Reading a glycine-rich groove: one minibinder, edited step by step

The surface that matters here is a shallow, mostly greasy patch where a helical stretch of the target lies beside the edge of its strands. Small residues, several of them glycine, leave dips between a few larger side chains. The target is a YCII-related domain-containing protein from Alphaproteobacteria, and the sequence shown may be one domain of it.

Target sequence: MHYALLIHEPEAESYPDGESGQAWLDILAAHTAYGQEMGAAGVFVGGAGLKRTDAATTVRVTPQGRTVHDGPYAETREQLGGLYMIDVPDLDAAIEWAKKLPIARTGSIEIRPMLPPPPQG

On the helical side, the patch includes Trp24, Leu25, Leu28, Ala29, Thr32, Ala33, Gly35, Gln36 and Ala40. On the strand and loop side it includes Phe44, Val45, Gly46, Gly47, Ala48, Gly49 and Tyr84. The binder is a 64-residue minibinder with three helices.

Starting binder: SMQNYLDFLFQLGQSVEPEKIVKVVMKALEEQKGKSEDPRQIAQIEQQLEELREKAERLRRAAQ

Predicted starting complex, target first:
């Protein structure tokens, strides 16, 4: 079963000095180790870290058409900072992996079952 | 897997301070290698470390 682990953190509070700060370097080391543990267990499918919301662009779709806005989808308390995709037997296994996921200060790991892949030709 | 690590390394090319990133990632990989009892994981980590050393050298030369 494939699950997405969606990582939400208050980015300004968690990484006050940005991608050059010690908090960022520490979380990077922790995620490197975490990714290797997933690889060793055979559960890693994919993952990526995301740049901060000041690098985001949003396209909104309405009945009137499509508009482009600088910034993220919405102003939120926690911002999406990255994700993993994992292959584990069930939700309980996904929860155990989420409990070990490195978080710098506070945050939320949203666990979402993934839709099955499209049929291959 | 190598694809997972290569996705992570691709971020290095977009970093403001790639030397700091390389040091942090290499240290974490060395620690994981020391913990591993799986020869395949050890070999993967050793290959990743070698690729990181080569990438860091290229980045240092490009910065001169």
């Amino acid at each position: 079963m494939h699950y997405a682990l969606l990582i939400h953190e208050p980015e300004a509070e968690s990484y006050p000095d940005g991608e050059s700060g010690q908090a960022w370097l520490d979380i990077l080391a922790a995620h490197t180790a975490y990714g290797q543990e997933m690889g060793a267990a055979g559960v890693f499918v994919g993952g990526a870290g995301l740049k901060r919301t000041d690098a985001a662009t949003t396209v909104r779709v309405t009945p009137q058409g499509r508009t482009v806005h600088d910034g993220p989808y919405a102003e939120t308390r926690e911002q999406l900072g990255g994700l993993y995709m994992i292959d584990v037997p069930d939700l309980d296994a996904a929860i155990e992996w989420a409990k070990k996921l490195p978080i710098a200060r506070t945050g939320s790991i949203e666990i979402r079952p993934m839709l099955p892949p499209p049929p291959q030709g | 897997s190598m694809q997972n690590y290569l996705d992570f390394l691709f971020q290095l090319g977009q970093s403001v301070e790639p030397e700091k990133i390389v040091k942090v990632v290499m240290k974490a990989l060395e620690e994981q290698k020391g913990k591993s009892e799986d020869p395949r994981q050890i070999a993967q980590i050793e290959q990743q470390l070698e690729e990181l050393r080569e990438k860091a050298e290229r980045l240092r030369r490009a910065a001169q």

Structures and outcomes alike are computed: a model's score for the predicted interface, not a laboratory assay, decides how each candidate is labelled. Whether any of these designs really binds is unknown. Each candidate is compared with the template, meaning the best design so far. At the outset, the model finds no settled placement for the template on the target.

The first candidate puts tyrosine in place of Val24, on helix 2, and threonine in place of Gln48, on helix 3. Is it a better predicted binder than the template?

Result: No, it is predicted to be the poorer binder, and the template stays as it is. Neither the old nor the new design has a placement clear enough to read contacts from, so the structures do not explain the drop. The edits also came together, so neither can be singled out.

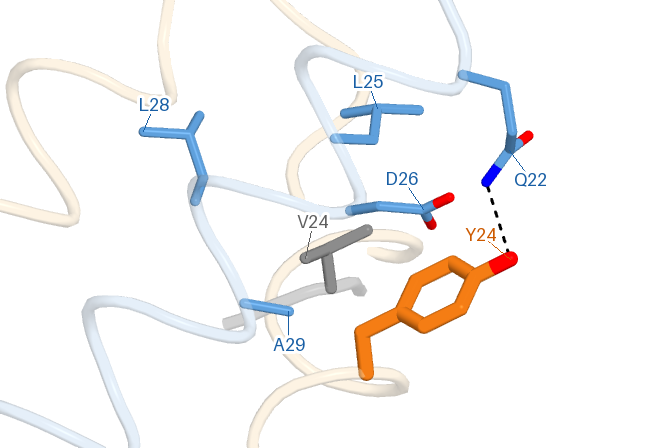
Tyrosine (orange) in place of the binder's Val24 (gray), with the target's Leu25, Leu28 and Ala29 in blue. Dashes in these pictures mark polar contacts in a single prediction; only those that persist from model to model count as bonds in the text.

Next come glutamate in place of Gln14, in the loop after helix 1, and isoleucine in place of Val25, on helix 2. Is the pair expected to be affinity-enhancing or affinity-reducing?

Result: Expected to be enhancing, and both edits join the template. Ile25 now rests against the target's Leu28, while Glu14 makes no lasting contact. Isoleucine is slightly larger than valine and just as greasy, which may suit a leucine neighbor, but the pair was not separated.

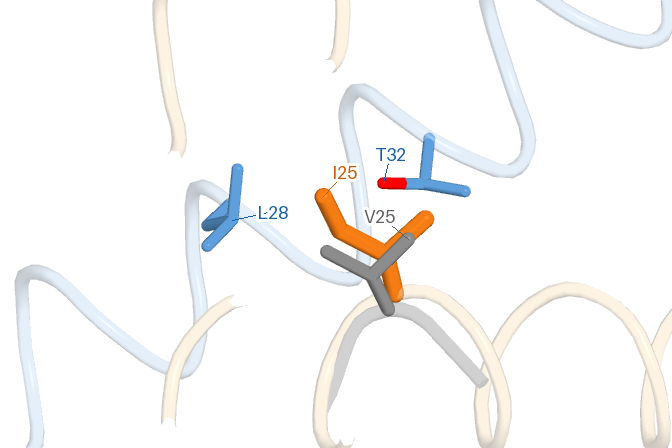
Isoleucine in place of the binder's Val25, near the target's Leu28 and Thr32.

Now leucine replaces Tyr5, on helix 1, and arginine replaces Gln32, on helix 2. What is the expected affinity change for this candidate?

Result: A large decrease, so the template is unchanged. In the template, Tyr5 hydrogen-bonds through its side chain to the target's backbone at Thr32 and Gln36 and lies against Gly35 and Phe44. Gln32 touches Ala33 and hydrogen-bonds to Glu37. With both edits in place, the model no longer settles on a placement. Leucine cannot make tyrosine's hydrogen bonds, which may be part of the reason, though arginine's share is unknown.

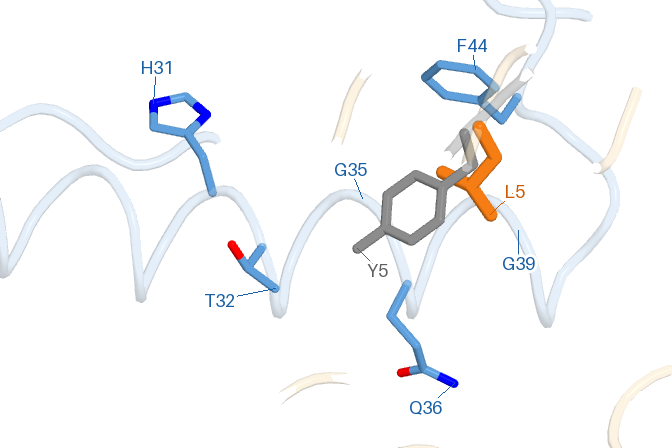
Leucine in place of the binder's Tyr5, with the target's Thr32, Gly35, Gln36 and Phe44 among the residues drawn.

Another candidate puts methionine in place of Tyr5 and glycine in place of Ser15, in the loop after helix 1. Is this version a better predicted binder than the template?

Result: Yes, it is predicted to be better by a wide margin, and both edits are carried forward. Met5 gives up tyrosine's hydrogen bonds but still covers Gly35, Gln36 and Phe44. Residue 15 grazes the target before and after. Elsewhere, the binder's first residues reach the strand edge: Met2 meets Val45, while Gln3 pairs backbone to backbone with Val45 and touches Gly46. Contacts from Leu12 to Gly49 and Ile25 to Leu28 are lost. The new strand-edge contacts may outweigh these losses, but the gain belongs to the pair.

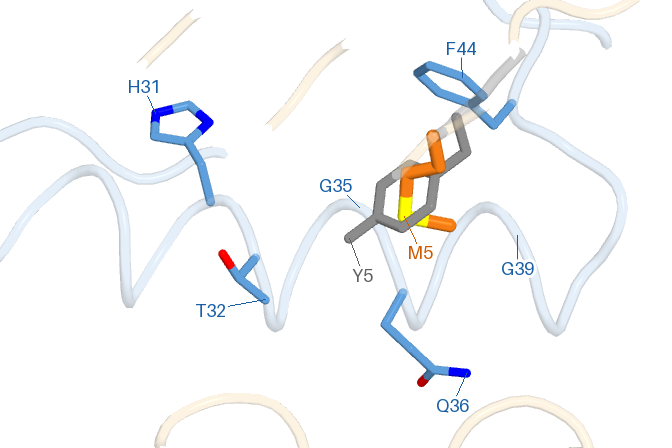
Methionine in place of the binder's Tyr5, with the target's Gly35, Gln36 and Phe44 among the residues drawn.

What if isoleucine replaces Phe8, on helix 1, and valine replaces Ala28, on helix 2? Is that expected to be affinity-enhancing or affinity-reducing?

Result: Expected to be strongly reducing, and the template stands. Phe8 lies over Phe44, Gly47, Ala48 and Tyr84. Ile8 keeps the first three and adds Gly46, but loses Tyr84. Val28 keeps alanine's contacts with Ala29 and Thr32 and adds Ala33. Met2 and Gln3 let go of the strand edge, although Val16 gains Trp24. Losing an aromatic ring beside Tyr84 may hurt, but the two edits cannot be told apart here.

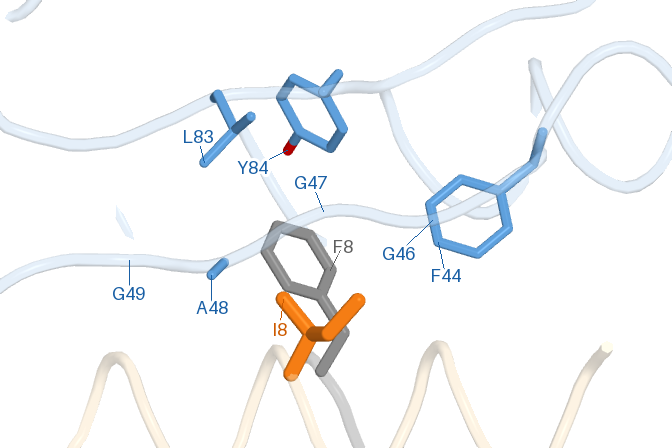
Isoleucine in place of the binder's Phe8, with the target's Phe44, Gly47, Ala48 and Tyr84 among the residues drawn.

A single edit follows: glutamine in place of Leu9, on helix 1. What is the expected affinity change?

Result: A large decrease, so Leu9 remains. Gln9 still touches Thr32, as leucine does, and even adds a side-chain hydrogen bond to that residue's backbone. Yet Met2 and Gln3 lose their contacts with Val45 and Gly46. Glutamine is polar where leucine is greasy, and one added hydrogen bond may not repay that change.

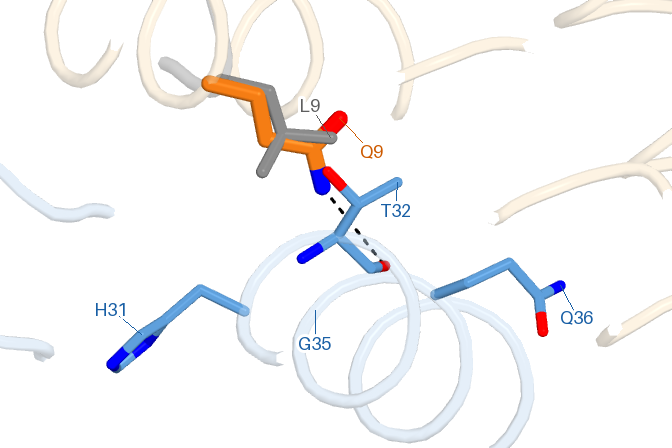
Glutamine in place of the binder's Leu9, near the target's His31, Thr32, Gly35 and Gln36.

Consider valine in place of Ile25, on helix 2, together with methionine in place of Gln48, on helix 3. Is this candidate a better predicted binder than the template?

Result: No, it is predicted to be the poorer binder, and neither edit is kept. Locally, the contacts look fuller: Val25 meets Leu28 and Thr32, where isoleucine only brushed Thr32, and Met48 rests on Gln36, which glutamine merely grazed. The visible cost is again at Met2 and Gln3, which leave Val45 and Gly46. Why these edits would disturb that distant end is not clear from the contacts.

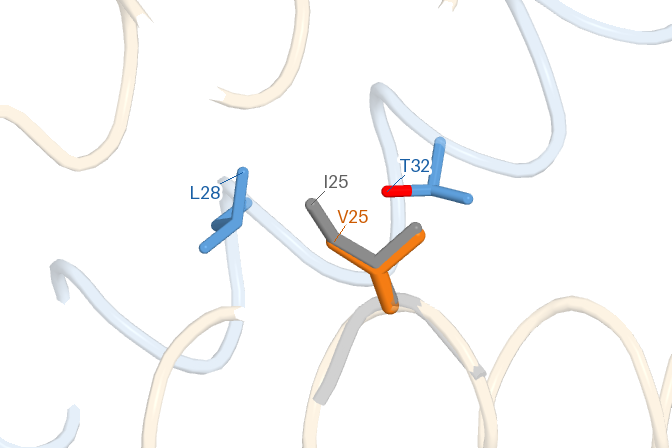
Valine in place of the binder's Ile25, with the target's Leu28 and Thr32.

Then glycine takes the place of Asn4, in the loop leading into helix 1. Is it expected to be affinity-enhancing or affinity-reducing?

Result: Expected to be reducing, so Asn4 stays. Residue 4 has only a glancing contact with Phe44 in either version. The difference lies next door, where Met2 and Gln3 lose the strand edge. Glycine has no side chain to help hold a loop in shape, which may be why its neighbors drift.

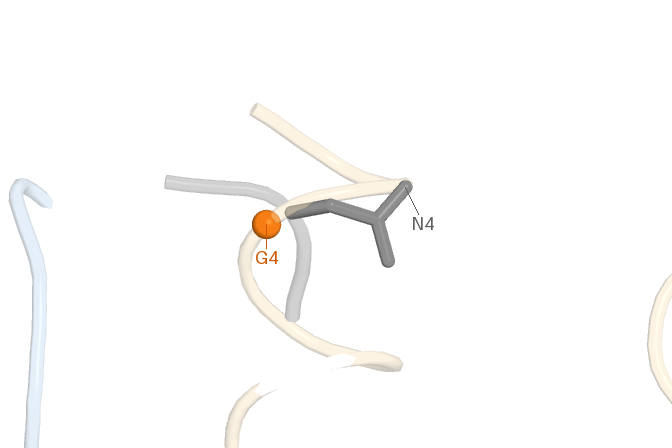
Glycine in place of the binder's Asn4, with no target residue close enough to be drawn.

Leucine in place of Ile21, on helix 2, is a subtle swap between two greasy side chains of equal size. What is the expected affinity change?

Result: An increase, and Leu21 enters the template. Both side chains rest on the target's Leu28, and the only listed loss is Val16's contact with Ser20. The contacts do not explain the improvement; a slightly better fit of the differently branched side chain is possible, but not shown.

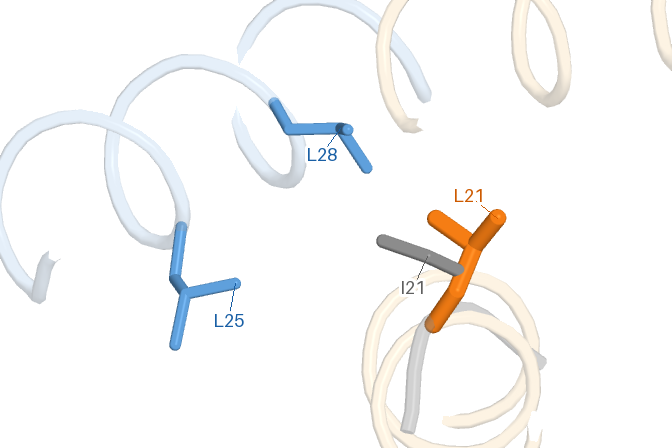
Leucine in place of the binder's Ile21, near the target's Leu25 and Leu28.

Next, glycine replaces Leu12, on helix 1, and asparagine replaces Gln44, on helix 3. Is this version a better predicted binder than the template?

Result: No, it is predicted to be far poorer, and the template holds. Leu12 hydrogen-bonds to Trp24 through its own backbone, and Gln44 touches Ala40. After the edits, no settled placement remains. Glycine removes a whole greasy side chain and asparagine is shorter than glutamine, so lost bulk may contribute, but the two effects are not separated.

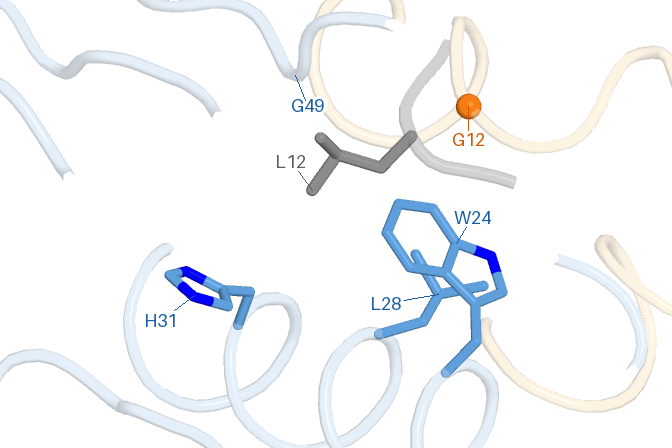
Glycine in place of the binder's Leu12, with the target's Trp24, Leu28, His31 and Gly49.

Two lysines come next, one in place of Asn4, in the first loop, and one in place of Glu31, on helix 2. Is the pair expected to be affinity-enhancing or affinity-reducing?

Result: Expected to be reducing, and neither lysine is kept. Lys4 grazes Phe44 and Val45, while residue 31 has no lasting contact either way. Met2 gains Gly39, but Gln3 loses its backbone pairing with Val45, its contact with Gly46 and its side-chain hydrogen bond to the backbone of Gly47. The long, charged Lys4 may crowd out Gln3, though this pair alone cannot show it.

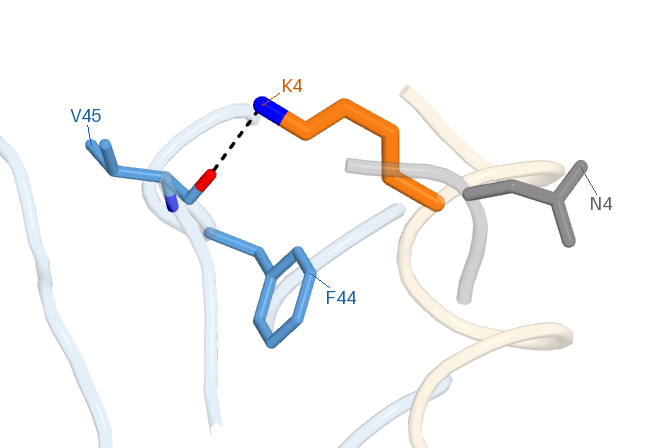
Lysine in place of the binder's Asn4, from the candidate that also carries Lys31, with the target's Phe44 and Val45.

What is the expected affinity change when lysine in place of Asn4 is the only edit?

Result: A decrease, so asparagine remains. Lys4 now makes a side-chain hydrogen bond to the backbone of Val45, and Met2 again gains Gly39. Gln3 loses the same three interactions as before. This single edit shows that Lys4 is enough to produce a predicted loss without Lys31. Its one new bond may be a poor trade for Gln3's set.

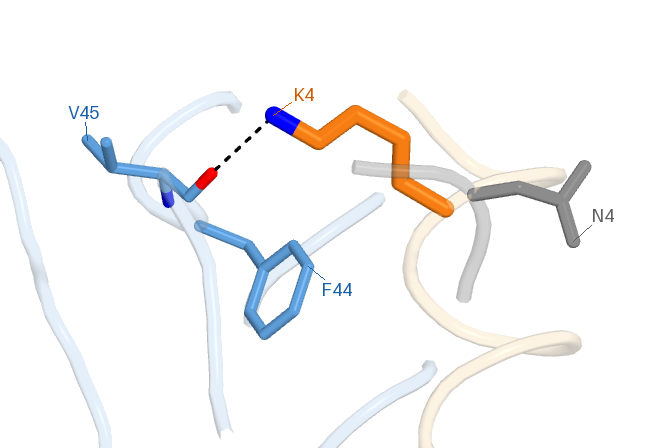
Lysine as the single edit in place of the binder's Asn4, with the target's Phe44 and Val45.

At the very start of the chain, tryptophan replaces Met2 and asparagine replaces Gln3. Is this candidate a better predicted binder than the template?

Result: No, the two are predicted to be on par, and the template is kept. Met2 sits against Phe44, whereas Trp2 turns to Gln36. Asn3 holds none of Gln3's contacts with Val45, Gly46 and Gly47. In return, Met5 reaches Met38, Leu9 reaches His31 and Ile25 reaches Thr32, while Gln41 loses Gln36. The broad aromatic surface of tryptophan may help offset what residue 3 gives up.

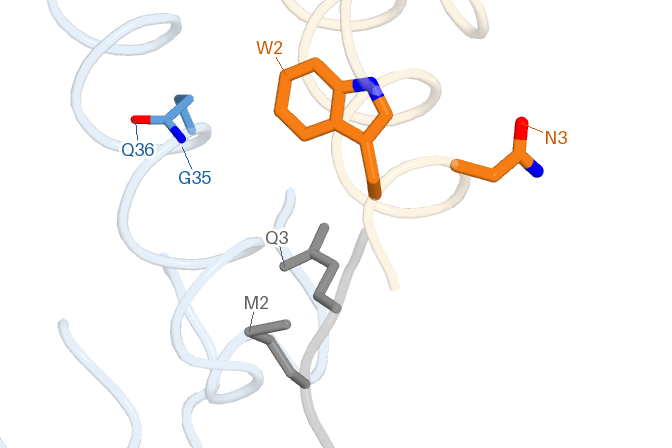
Tryptophan in place of the binder's Met2 and asparagine in place of Gln3, with the old binder laid onto the new pose and the target's Gly35 and Gln36 drawn.

On helix 2, methionine replaces Leu21 and aspartate replaces Leu29. Is this expected to be affinity-enhancing or affinity-reducing?

Result: Expected to be strongly reducing, and both leucines stay. Leu21 rests on Leu28, and Leu29 covers Thr32 and Gln36. With the edits, the model finds no settled placement. Aspartate brings a negative charge to a position where a greasy side chain had been in contact, a likely problem, though Met21's part is untested.

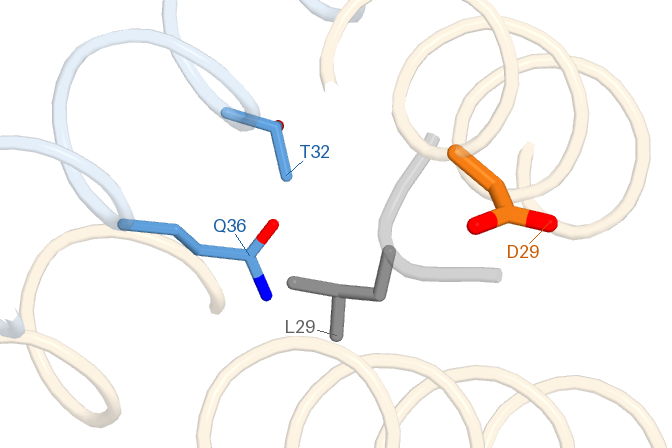
Aspartate in place of the binder's Leu29, near the target's Thr32 and Gln36.

Tryptophan in place of Met2 returns, this time with arginine in place of Gln3. What is the expected affinity change?

Result: None to speak of, so the template carries on unchanged. Trp2 lies against Gly35 and Gln36, and Arg3 makes no lasting contact. Asn4 gains Phe44, Met5 gains Met38 and Leu9 gains His31, while Gln41 again loses Gln36. As with asparagine at position 3, the new contacts may roughly balance the loss of Gln3's.

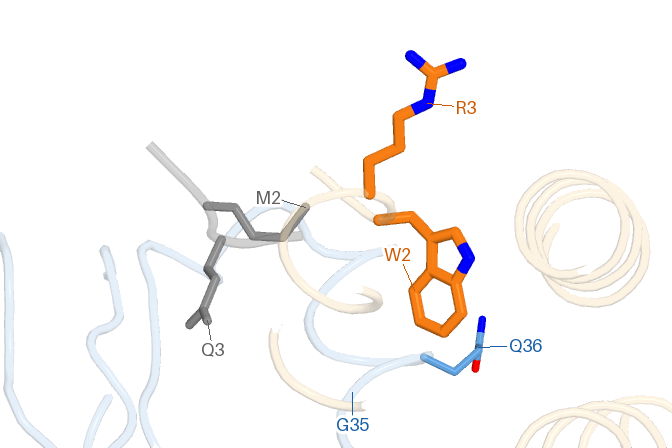
Tryptophan in place of the binder's Met2 and arginine in place of Gln3, with the old binder laid onto the new pose and the target's Gly35 and Gln36 drawn.

On helix 1, phenylalanine replaces Met5 and tyrosine replaces Phe8. Is this version a better predicted binder than the template?

Result: No, it is predicted to be the poorer binder, and neither edit is adopted. Phe5 touches more than methionine does, adding Thr32 and Gln36 to Gly35 and Phe44. Tyr8 keeps all of phenylalanine's contacts and adds a hydrogen bond to Tyr84. The one listed loss is Gln3's backbone pairing with Val45. That may matter, but the contacts do not fully explain the result.

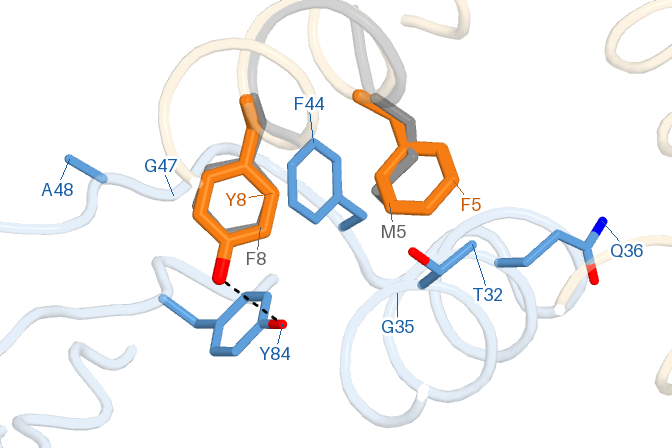
Phenylalanine in place of the binder's Met5 and tyrosine in place of Phe8, with the target's Gly35, Phe44, Ala48 and Tyr84 among the residues drawn.

Finally, leucine replaces Ala28, on helix 2, with no other edit. Is it expected to be affinity-enhancing or affinity-reducing?

Result: Expected to be strongly reducing, so alanine stays. Ala28 sits snugly against Ala29 and Thr32, and with leucine the model loses any settled placement. Leucine is much larger than alanine, so there may simply be too little room.

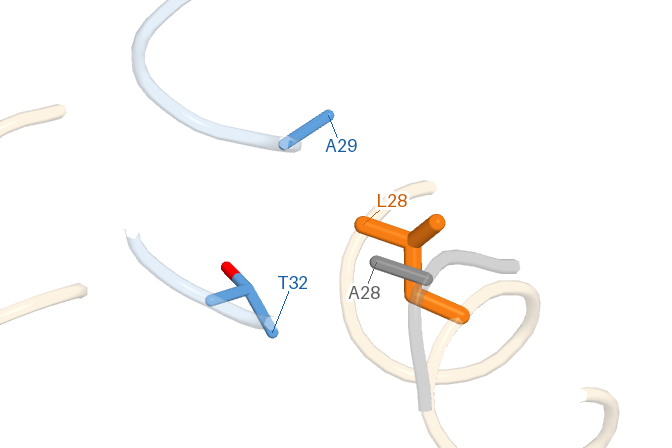
Leucine in place of the binder's Ala28, with the target's Ala29 and Thr32.

The best design overall is therefore the template that emerged with leucine at position 21. It carries five edits: Met5, Glu14, Gly15, Leu21 and Ile25. It is predicted to be far better than the start, and the model now places it with confidence.

Final binder: SMQNMLDFLFQLGEGVEPEKLVKVIMKALEEQKGKSEDPRQIAQIEQQLEELREKAERLRRAAQ

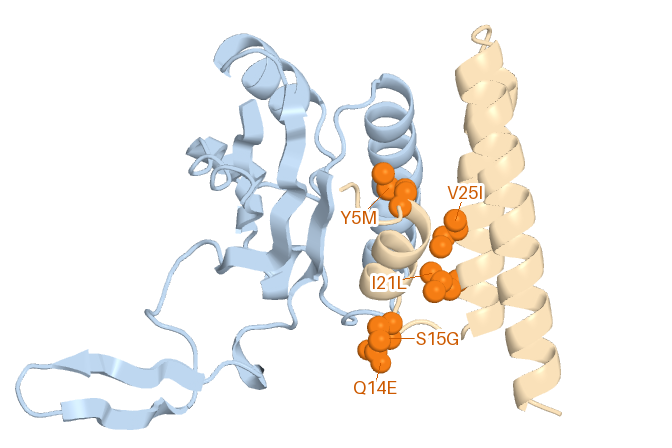
The whole final complex, with the target in pale blue, the binder in pale orange, and the side chains that differ from the start as orange spheres.

What does this target want from a binder? The predictions favor a greasy first helix. Leu9, against Thr32, has the clearest support, since glutamine alone is predicted to cost a great deal. Phe8 covers Phe44, Gly47, Ala48 and Tyr84, and both candidates that changed it fell, though each carried a second edit. Met5 suits the area around Gly35 and Phe44, but its gain arrived together with Gly15.

On the second helix, the predictions favor a small residue at position 28, beside Ala29 and Thr32: leucine alone fails badly, and valine failed within a pair. Leu21 is favored over isoleucine by a single edit. Ile25 and Leu29 look well suited as greasy contacts, though their evidence comes only from paired edits.

At the strand edge, Gln3 can pair with Val45 and reach Gly46 and Gly47. Asn4 appears to support that arrangement, because glycine and lysine each lower the prediction on their own. Gln3's contacts are not indispensable, however: with tryptophan at position 2, asparagine or arginine at position 3 comes out level.

The edits to avoid, on these predictions, are bulk at position 28, a polar side chain at position 9, and glycine or lysine at position 4. Charge at position 29 is also suspect, though it was only tried alongside another change. A new local contact is not enough by itself: several candidates gained one and were still predicted to bind less well.